Substitutions in an antibody Fv against Glutaredoxin-1

Target, mammalian Glutaredoxin-1: MAQEFVNCKIQPGKVVVFIKPTCPYCRRAQEILSQLPIKQGLLEFVDITATNHTNEIQDYLQQLTGARTVPRVFIGKDCIGGCSDLVSLQQSGELLTRLKQIGALQ

Starting Fv, numbered sequentially along each chain: VH: EVKLEESGGGLVQPGGSMKLSCVASRFEFELLKFNWVRQSPEKGLEWVAQIPVEDDELATHYAESVKGRFTISRDDSKSSVYLQMNNLRAEDTGIYYCTGTFSANWGQGTLVTVSA VL: DIVMTQAAPSVPVTPGESVSISCRSSKSLPHRYGIFGLYWFLQRPGQSPQLLIYRASYRLSGVPDRFSGSGSGTAFTLRISRVEAEDVGVYYCMQSFQFPYTFGAGTKLELK

All structures and binding effects here are computed predictions, not experimental measurements.

Step 1. Problem: What does heavy-chain D55E, in CDR-H2, do to binding? Solution: The variant is expected to be a stronger binder and is carried forward. Aspartate rests against target Y25. Glutamate keeps that contact, reaches target G82 and C83, and hydrogen-bonds to the backbone of C83 and S84. Its extra methylene probably brings the carboxylate within reach of backbone amides, outweighing some lost contacts nearby.

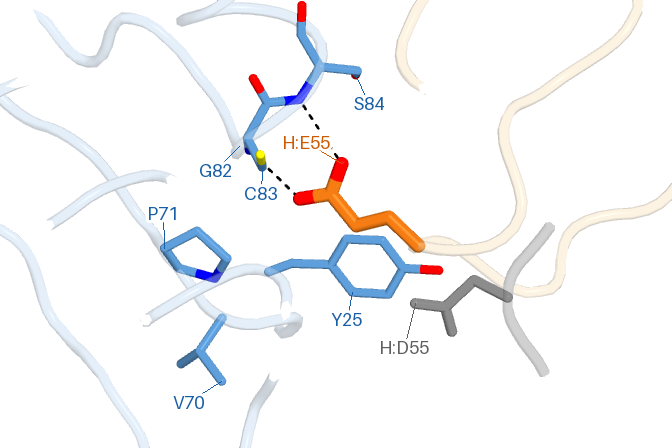
Heavy-chain D55E, with the old side chain gray, the new one orange, and target residues including Y25, C83 and S84 blue. Throughout, dashed lines are the polar contacts of just the one model drawn; the description keeps to bonds found in a majority of the models.

Step 2. Problem: How does heavy-chain E55N + light-chain L60Y compare with the best design so far? Solution: A much weaker binder is expected, and both substitutions are dropped. Asparagine shortens and neutralizes the side chain that reaches the target backbone, while tyrosine enlarges a CDR-L2 residue lying against target E94. The variant cannot be placed reliably on the target, and either change could be responsible.

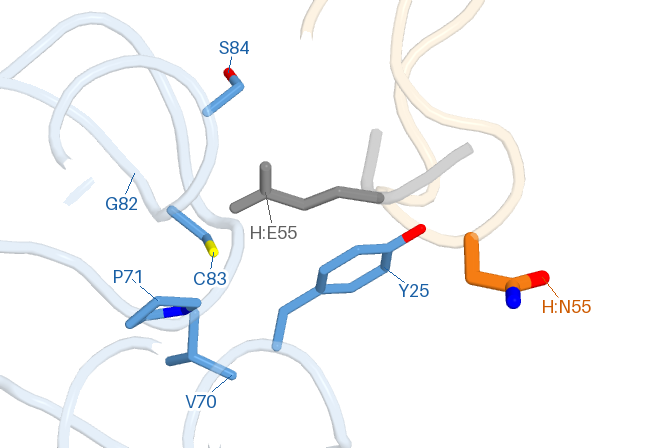
Heavy-chain E55N with target Y25, G82, C83 and S84.

Step 3. Problem: What follows from heavy-chain F102E + light-chain I35Y, in CDR-H3 and CDR-L1? Solution: This design is expected to be a much weaker binder and is set aside. The original phenylalanine lies against target S88, L89 and S92, and the isoleucine against target C79 and I80. No dependable arrangement emerges for their replacements, so a buried charge and a crowded ring are only possible causes.

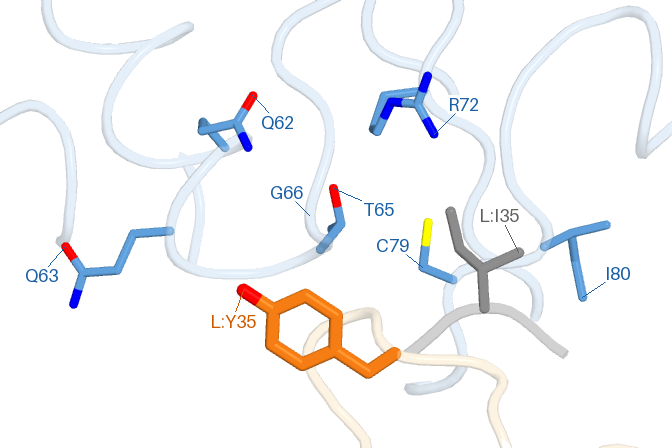
Light-chain I35Y, overlaid on the earlier pose, with target T65, C79 and I80.

Step 4. Problem: What about heavy-chain F102L + light-chain I35L at the same positions? Solution: The pair is expected to make a stronger binder, and both leucines stay. Heavy-chain L102 keeps target L89 and S92 but loses S88, while light-chain position 35 shifts from target C79 and I80 to L89. Two aliphatic side chains now meet the same target leucine, plausibly a better hydrophobic fit, though neither earns the credit alone.

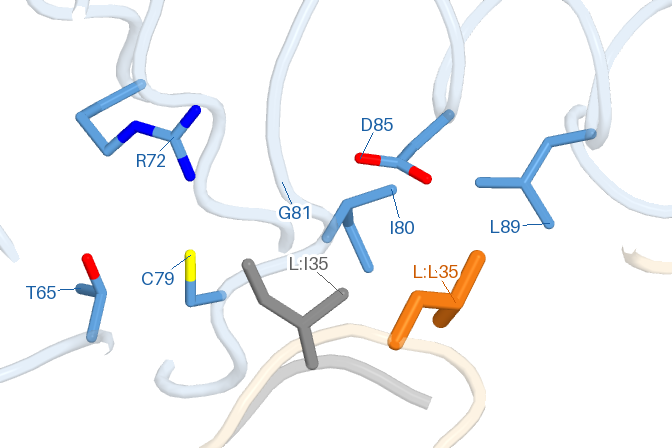
Light-chain I35L with target C79, I80 and L89.

Step 5. Problem: How does light-chain R55N, in CDR-L2, fare? Solution: Predicted binding is about the same, so arginine stays. Asparagine gives up the salt bridge to target D78 and only grazes that residue, and light-chain Y54 loses its hydrogen bond to target R98. The bridge appears dispensable here, perhaps because water competes for the charges.

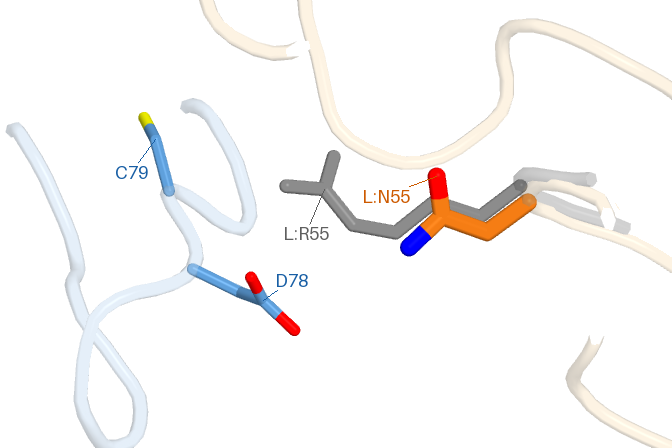
Light-chain R55N with target D78 and C79.

Step 6. Problem: What is the effect of heavy-chain K33R + light-chain R32D, in CDR-H1 and CDR-L1? Solution: The result is expected to be a stronger binder and becomes the best design so far. Where lysine only brushes target S84 and D85, heavy-chain R33 forms a salt bridge with D85. Light-chain D32 gives up arginine's packing against target L64 and its hydrogen bond to the K77 backbone, leaving faint contacts. Heavy-chain L102 also regains target S88. The new bridge may explain the gain, but neither substitution is tested alone.

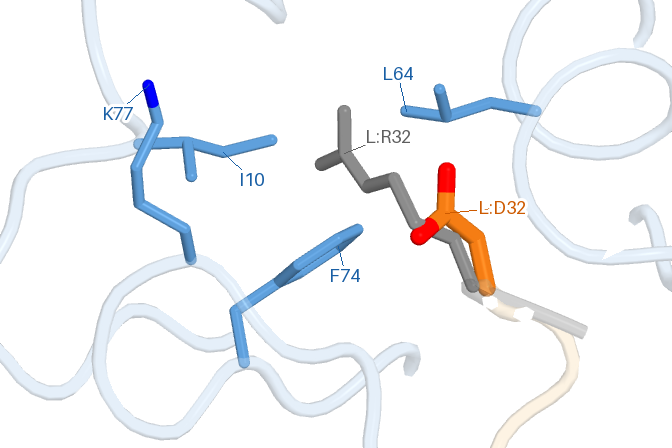
Light-chain R32D with target L64 and K77.

Step 7. Problem: What happens with heavy-chain R33E + E57L? Solution: The variant is expected to be a much weaker binder and is discarded. Glutamate replaces the positive partner of target D85 with a like charge, and leucine replaces a CDR-H2 residue touching target T69. Repulsion is a reasonable guess, but the complex is too uncertain to show it, and the leucine may contribute.

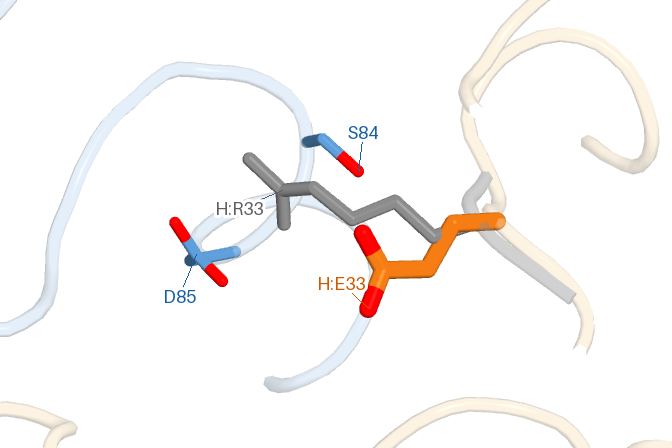
Heavy-chain R33E, overlaid on the earlier pose, with target S84 and D85.

Step 8. Problem: What does light-chain G34A do in CDR-L1? Solution: A comparable binder is expected, and glycine is retained. Its backbone hydrogen bond with target C79 gives way to glancing contacts with C79 and I80, and light-chain L35 loses its backbone bond with target I80. These losses do not explain the level outcome.

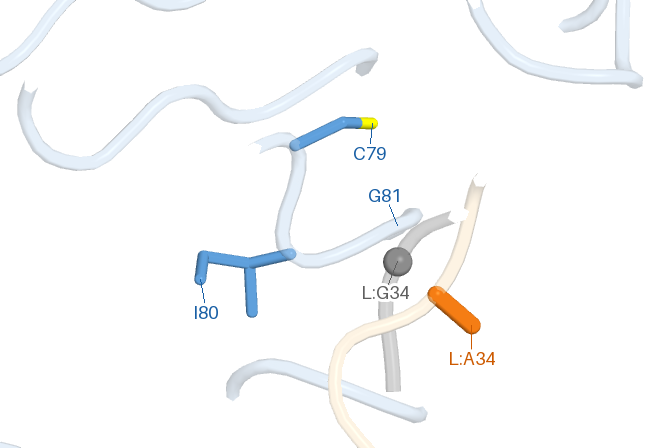
Light-chain G34A with target C79, I80 and G81.

Step 9. Problem: How does heavy-chain D56Q + light-chain D32W compare? Solution: It is expected to be a weaker binder, so neither substitution is kept. Heavy-chain position 56 has no lasting target contact in either form, and the tryptophan only skims target L64 and T65. However, heavy-chain E54 loses its hold on target Y25, and heavy-chain E55 loses target G82, suggesting an indirect disturbance of CDR-H2.

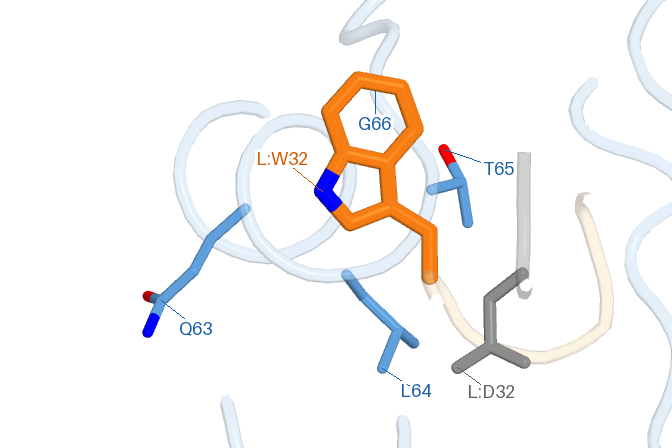
Light-chain D32W with target L64 and T65.

Step 10. Problem: What comes of heavy-chain P52G + light-chain G34A? Solution: Expected binding hardly moves, and the best design so far stands. Neither proline nor glycine at this CDR-H2 position steadily engages the target. Alanine again loses the backbone bond with target C79, while gains and losses elsewhere may offset each other.

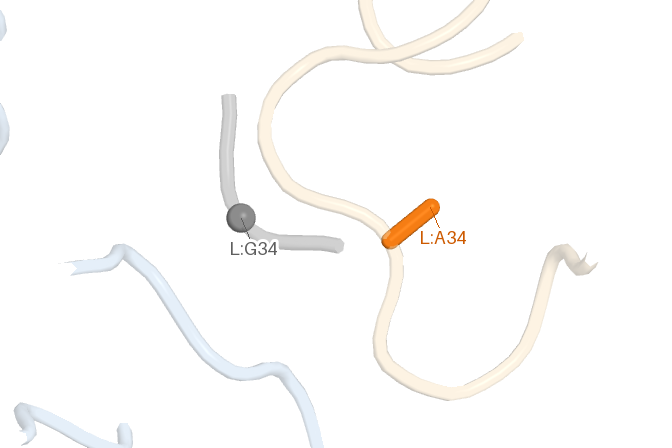
Light-chain G34A, with the old binder overlaid on the new pose and no target residue close enough to draw.

Step 11. Problem: How does the design respond to light-chain L29F + L38V, both in CDR-L1? Solution: It is expected to be a similar binder, and the pair is not adopted. Neither position makes steady target contact before or after. Light-chain L35 loses its contacts with target I80, with no evident net cost.

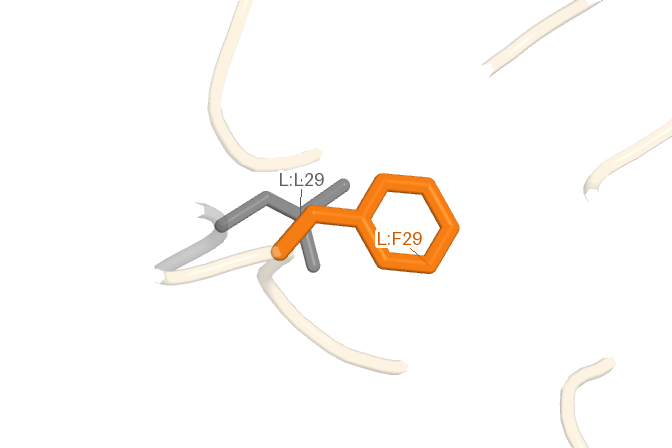
Light-chain L29F, with no target residue near enough to show.

Step 12. Problem: What results from heavy-chain L58G + light-chain L38V? Solution: Predicted binding is essentially unchanged, and both leucines remain. Old and new residues alike lack stable target contacts, which may explain the tolerance. Light-chain L35 again lets go of target I80, suggesting that this contact is not essential.

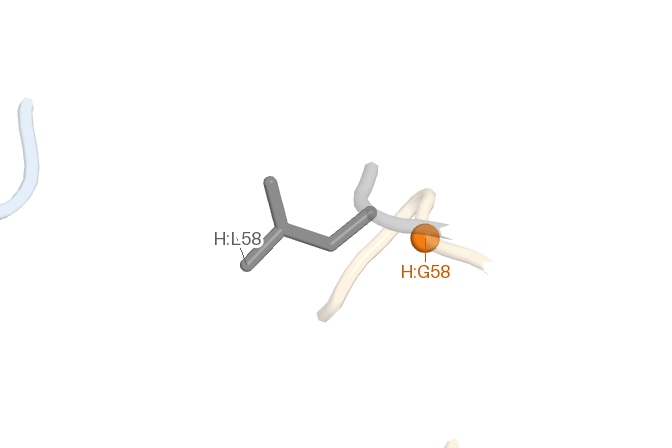
Heavy-chain L58G, with no target residue within drawing range.

Step 13. Problem: What does heavy-chain L32R + light-chain R55D do? Solution: A much weaker binder is expected, and the pair is rejected. Arginine puts a charge where the CDR-H1 leucine nestles against target V87 and S88, and aspartate puts an acid where arginine pairs with target D78. No reliable complex is predicted. Since step 5 tolerates losing that bridge, charge repulsion or spoiled hydrophobic packing is the likelier cause.

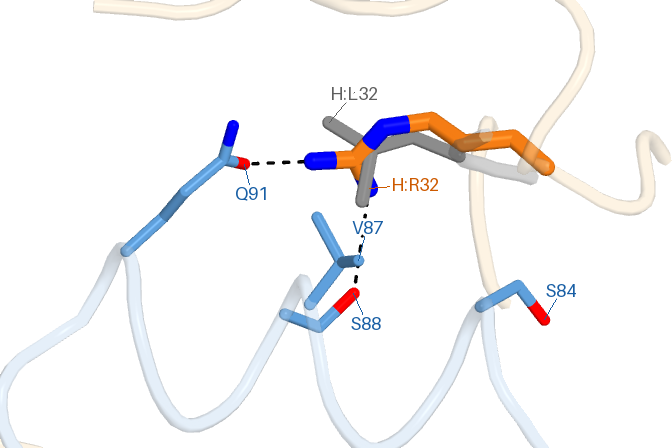
Heavy-chain L32R with target S84, V87, S88 and Q91.

Step 14. Problem: How does light-chain L35F + R55Y fare? Solution: This variant is expected to be a much weaker binder and is not kept. Phenylalanine touches target C79 and I80 but loses leucine's contacts with D85 and L89 and its backbone bond with I80. Tyrosine leaves target D78 and C79 to pack against I80 and bond to its backbone. Two rings may crowd this patch, though their separate effects are unknown.

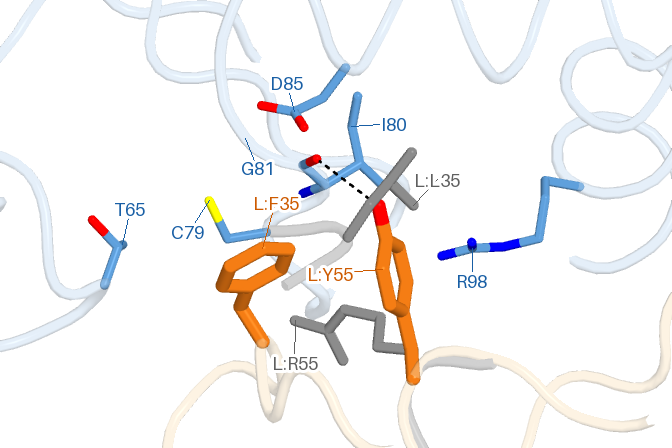
Light-chain L35F + R55Y, with the old binder overlaid on the new pose, near target C79, I80 and D85.

Step 15. Problem: What is the effect of heavy-chain E55K? Solution: The lysine variant is expected to be a much weaker binder, so glutamate stays. Lysine still meets target Y25 but loses G82, C83 and the backbone hydrogen bonds, and heavy-chain E54 loses its own contacts with Y25. An ammonium group cannot accept hydrogen bonds from backbone amides, which probably explains much of the loss.

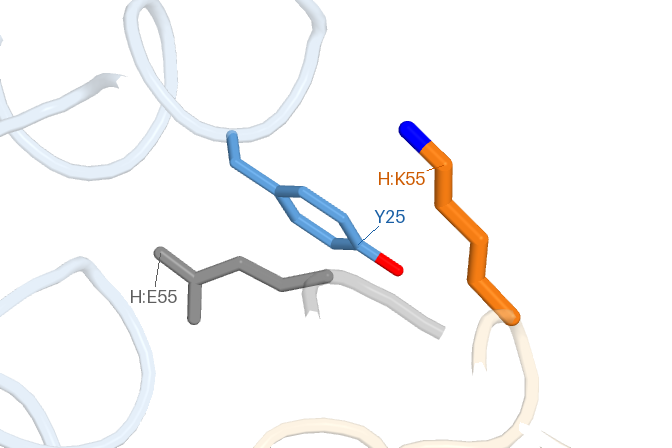
Heavy-chain E55K beside target Y25, with the old binder overlaid on the new pose.

Step 16. Problem: What happens with heavy-chain R33T + E55H? Solution: The design is expected to be a much weaker binder, and neither substitution is carried forward. Threonine trades the salt bridge with target D85 for hydrogen bonds to S84. Histidine, like lysine, keeps only target Y25. The lost backbone bonds are a likely cause, although the missing bridge may add to it.

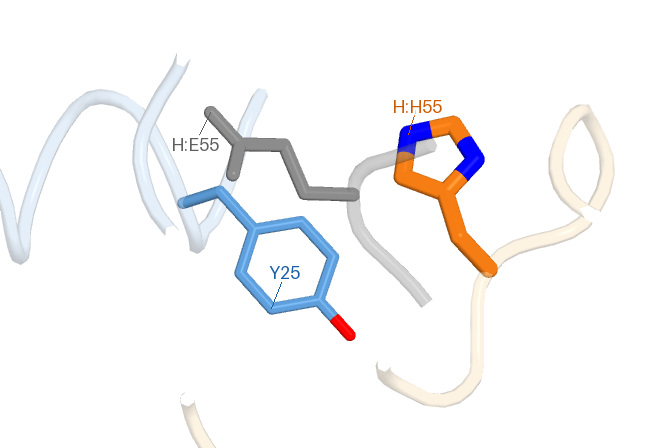
Heavy-chain E55H beside target Y25, with the old binder overlaid on the new pose.

The best design overall comes from step 6 and carries heavy-chain K33R + D55E + F102L and light-chain R32D + I35L. It is expected to be a much stronger binder than the starting Fv, and its interface is predicted with confidence.

Final Fv: VH: EVKLEESGGGLVQPGGSMKLSCVASRFEFELLRFNWVRQSPEKGLEWVAQIPVEEDELATHYAESVKGRFTISRDDSKSSVYLQMNNLRAEDTGIYYCTGTLSANWGQGTLVTVSA VL: DIVMTQAAPSVPVTPGESVSISCRSSKSLPHDYGLFGLYWFLQRPGQSPQLLIYRASYRLSGVPDRFSGSGSGTAFTLRISRVEAEDVGVYYCMQSFQFPYTFGAGTKLELK

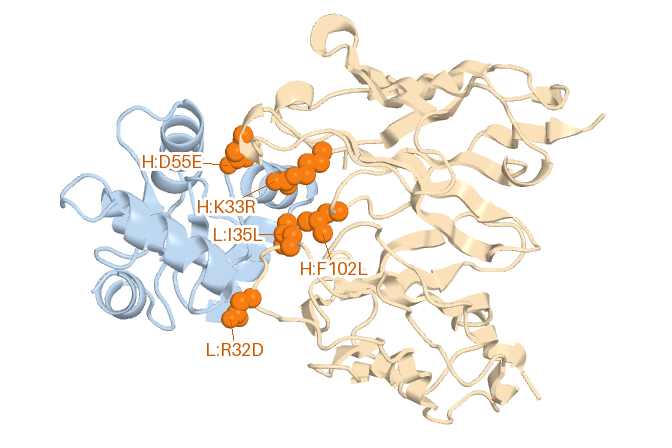
The final complex, with the target pale blue, the binder pale orange and side chains that differ from the start as orange spheres.

Against this target, the predictions most clearly favor glutamate at heavy-chain 55, an acceptor long enough to lie along target Y25 and reach the backbone of C83 and S84. On the evidence of paired substitutions, they also favor arginine at heavy-chain 33 opposite target D85, adopted together with aspartate at light-chain 32, and leucines at heavy-chain 102 and light-chain 35 around target L89. A nonpolar side chain seems to suit heavy-chain 32, against target V87 and S88. Light-chain 55 tolerates asparagine, and light-chain 34 alanine.

The predictions disfavor shorter or positive side chains at heavy-chain 55. Less certainly, because each comes with another substitution, they disfavor acids facing target D78 or D85, charges at heavy-chain 32 or 102, and aromatic rings at light-chain 35.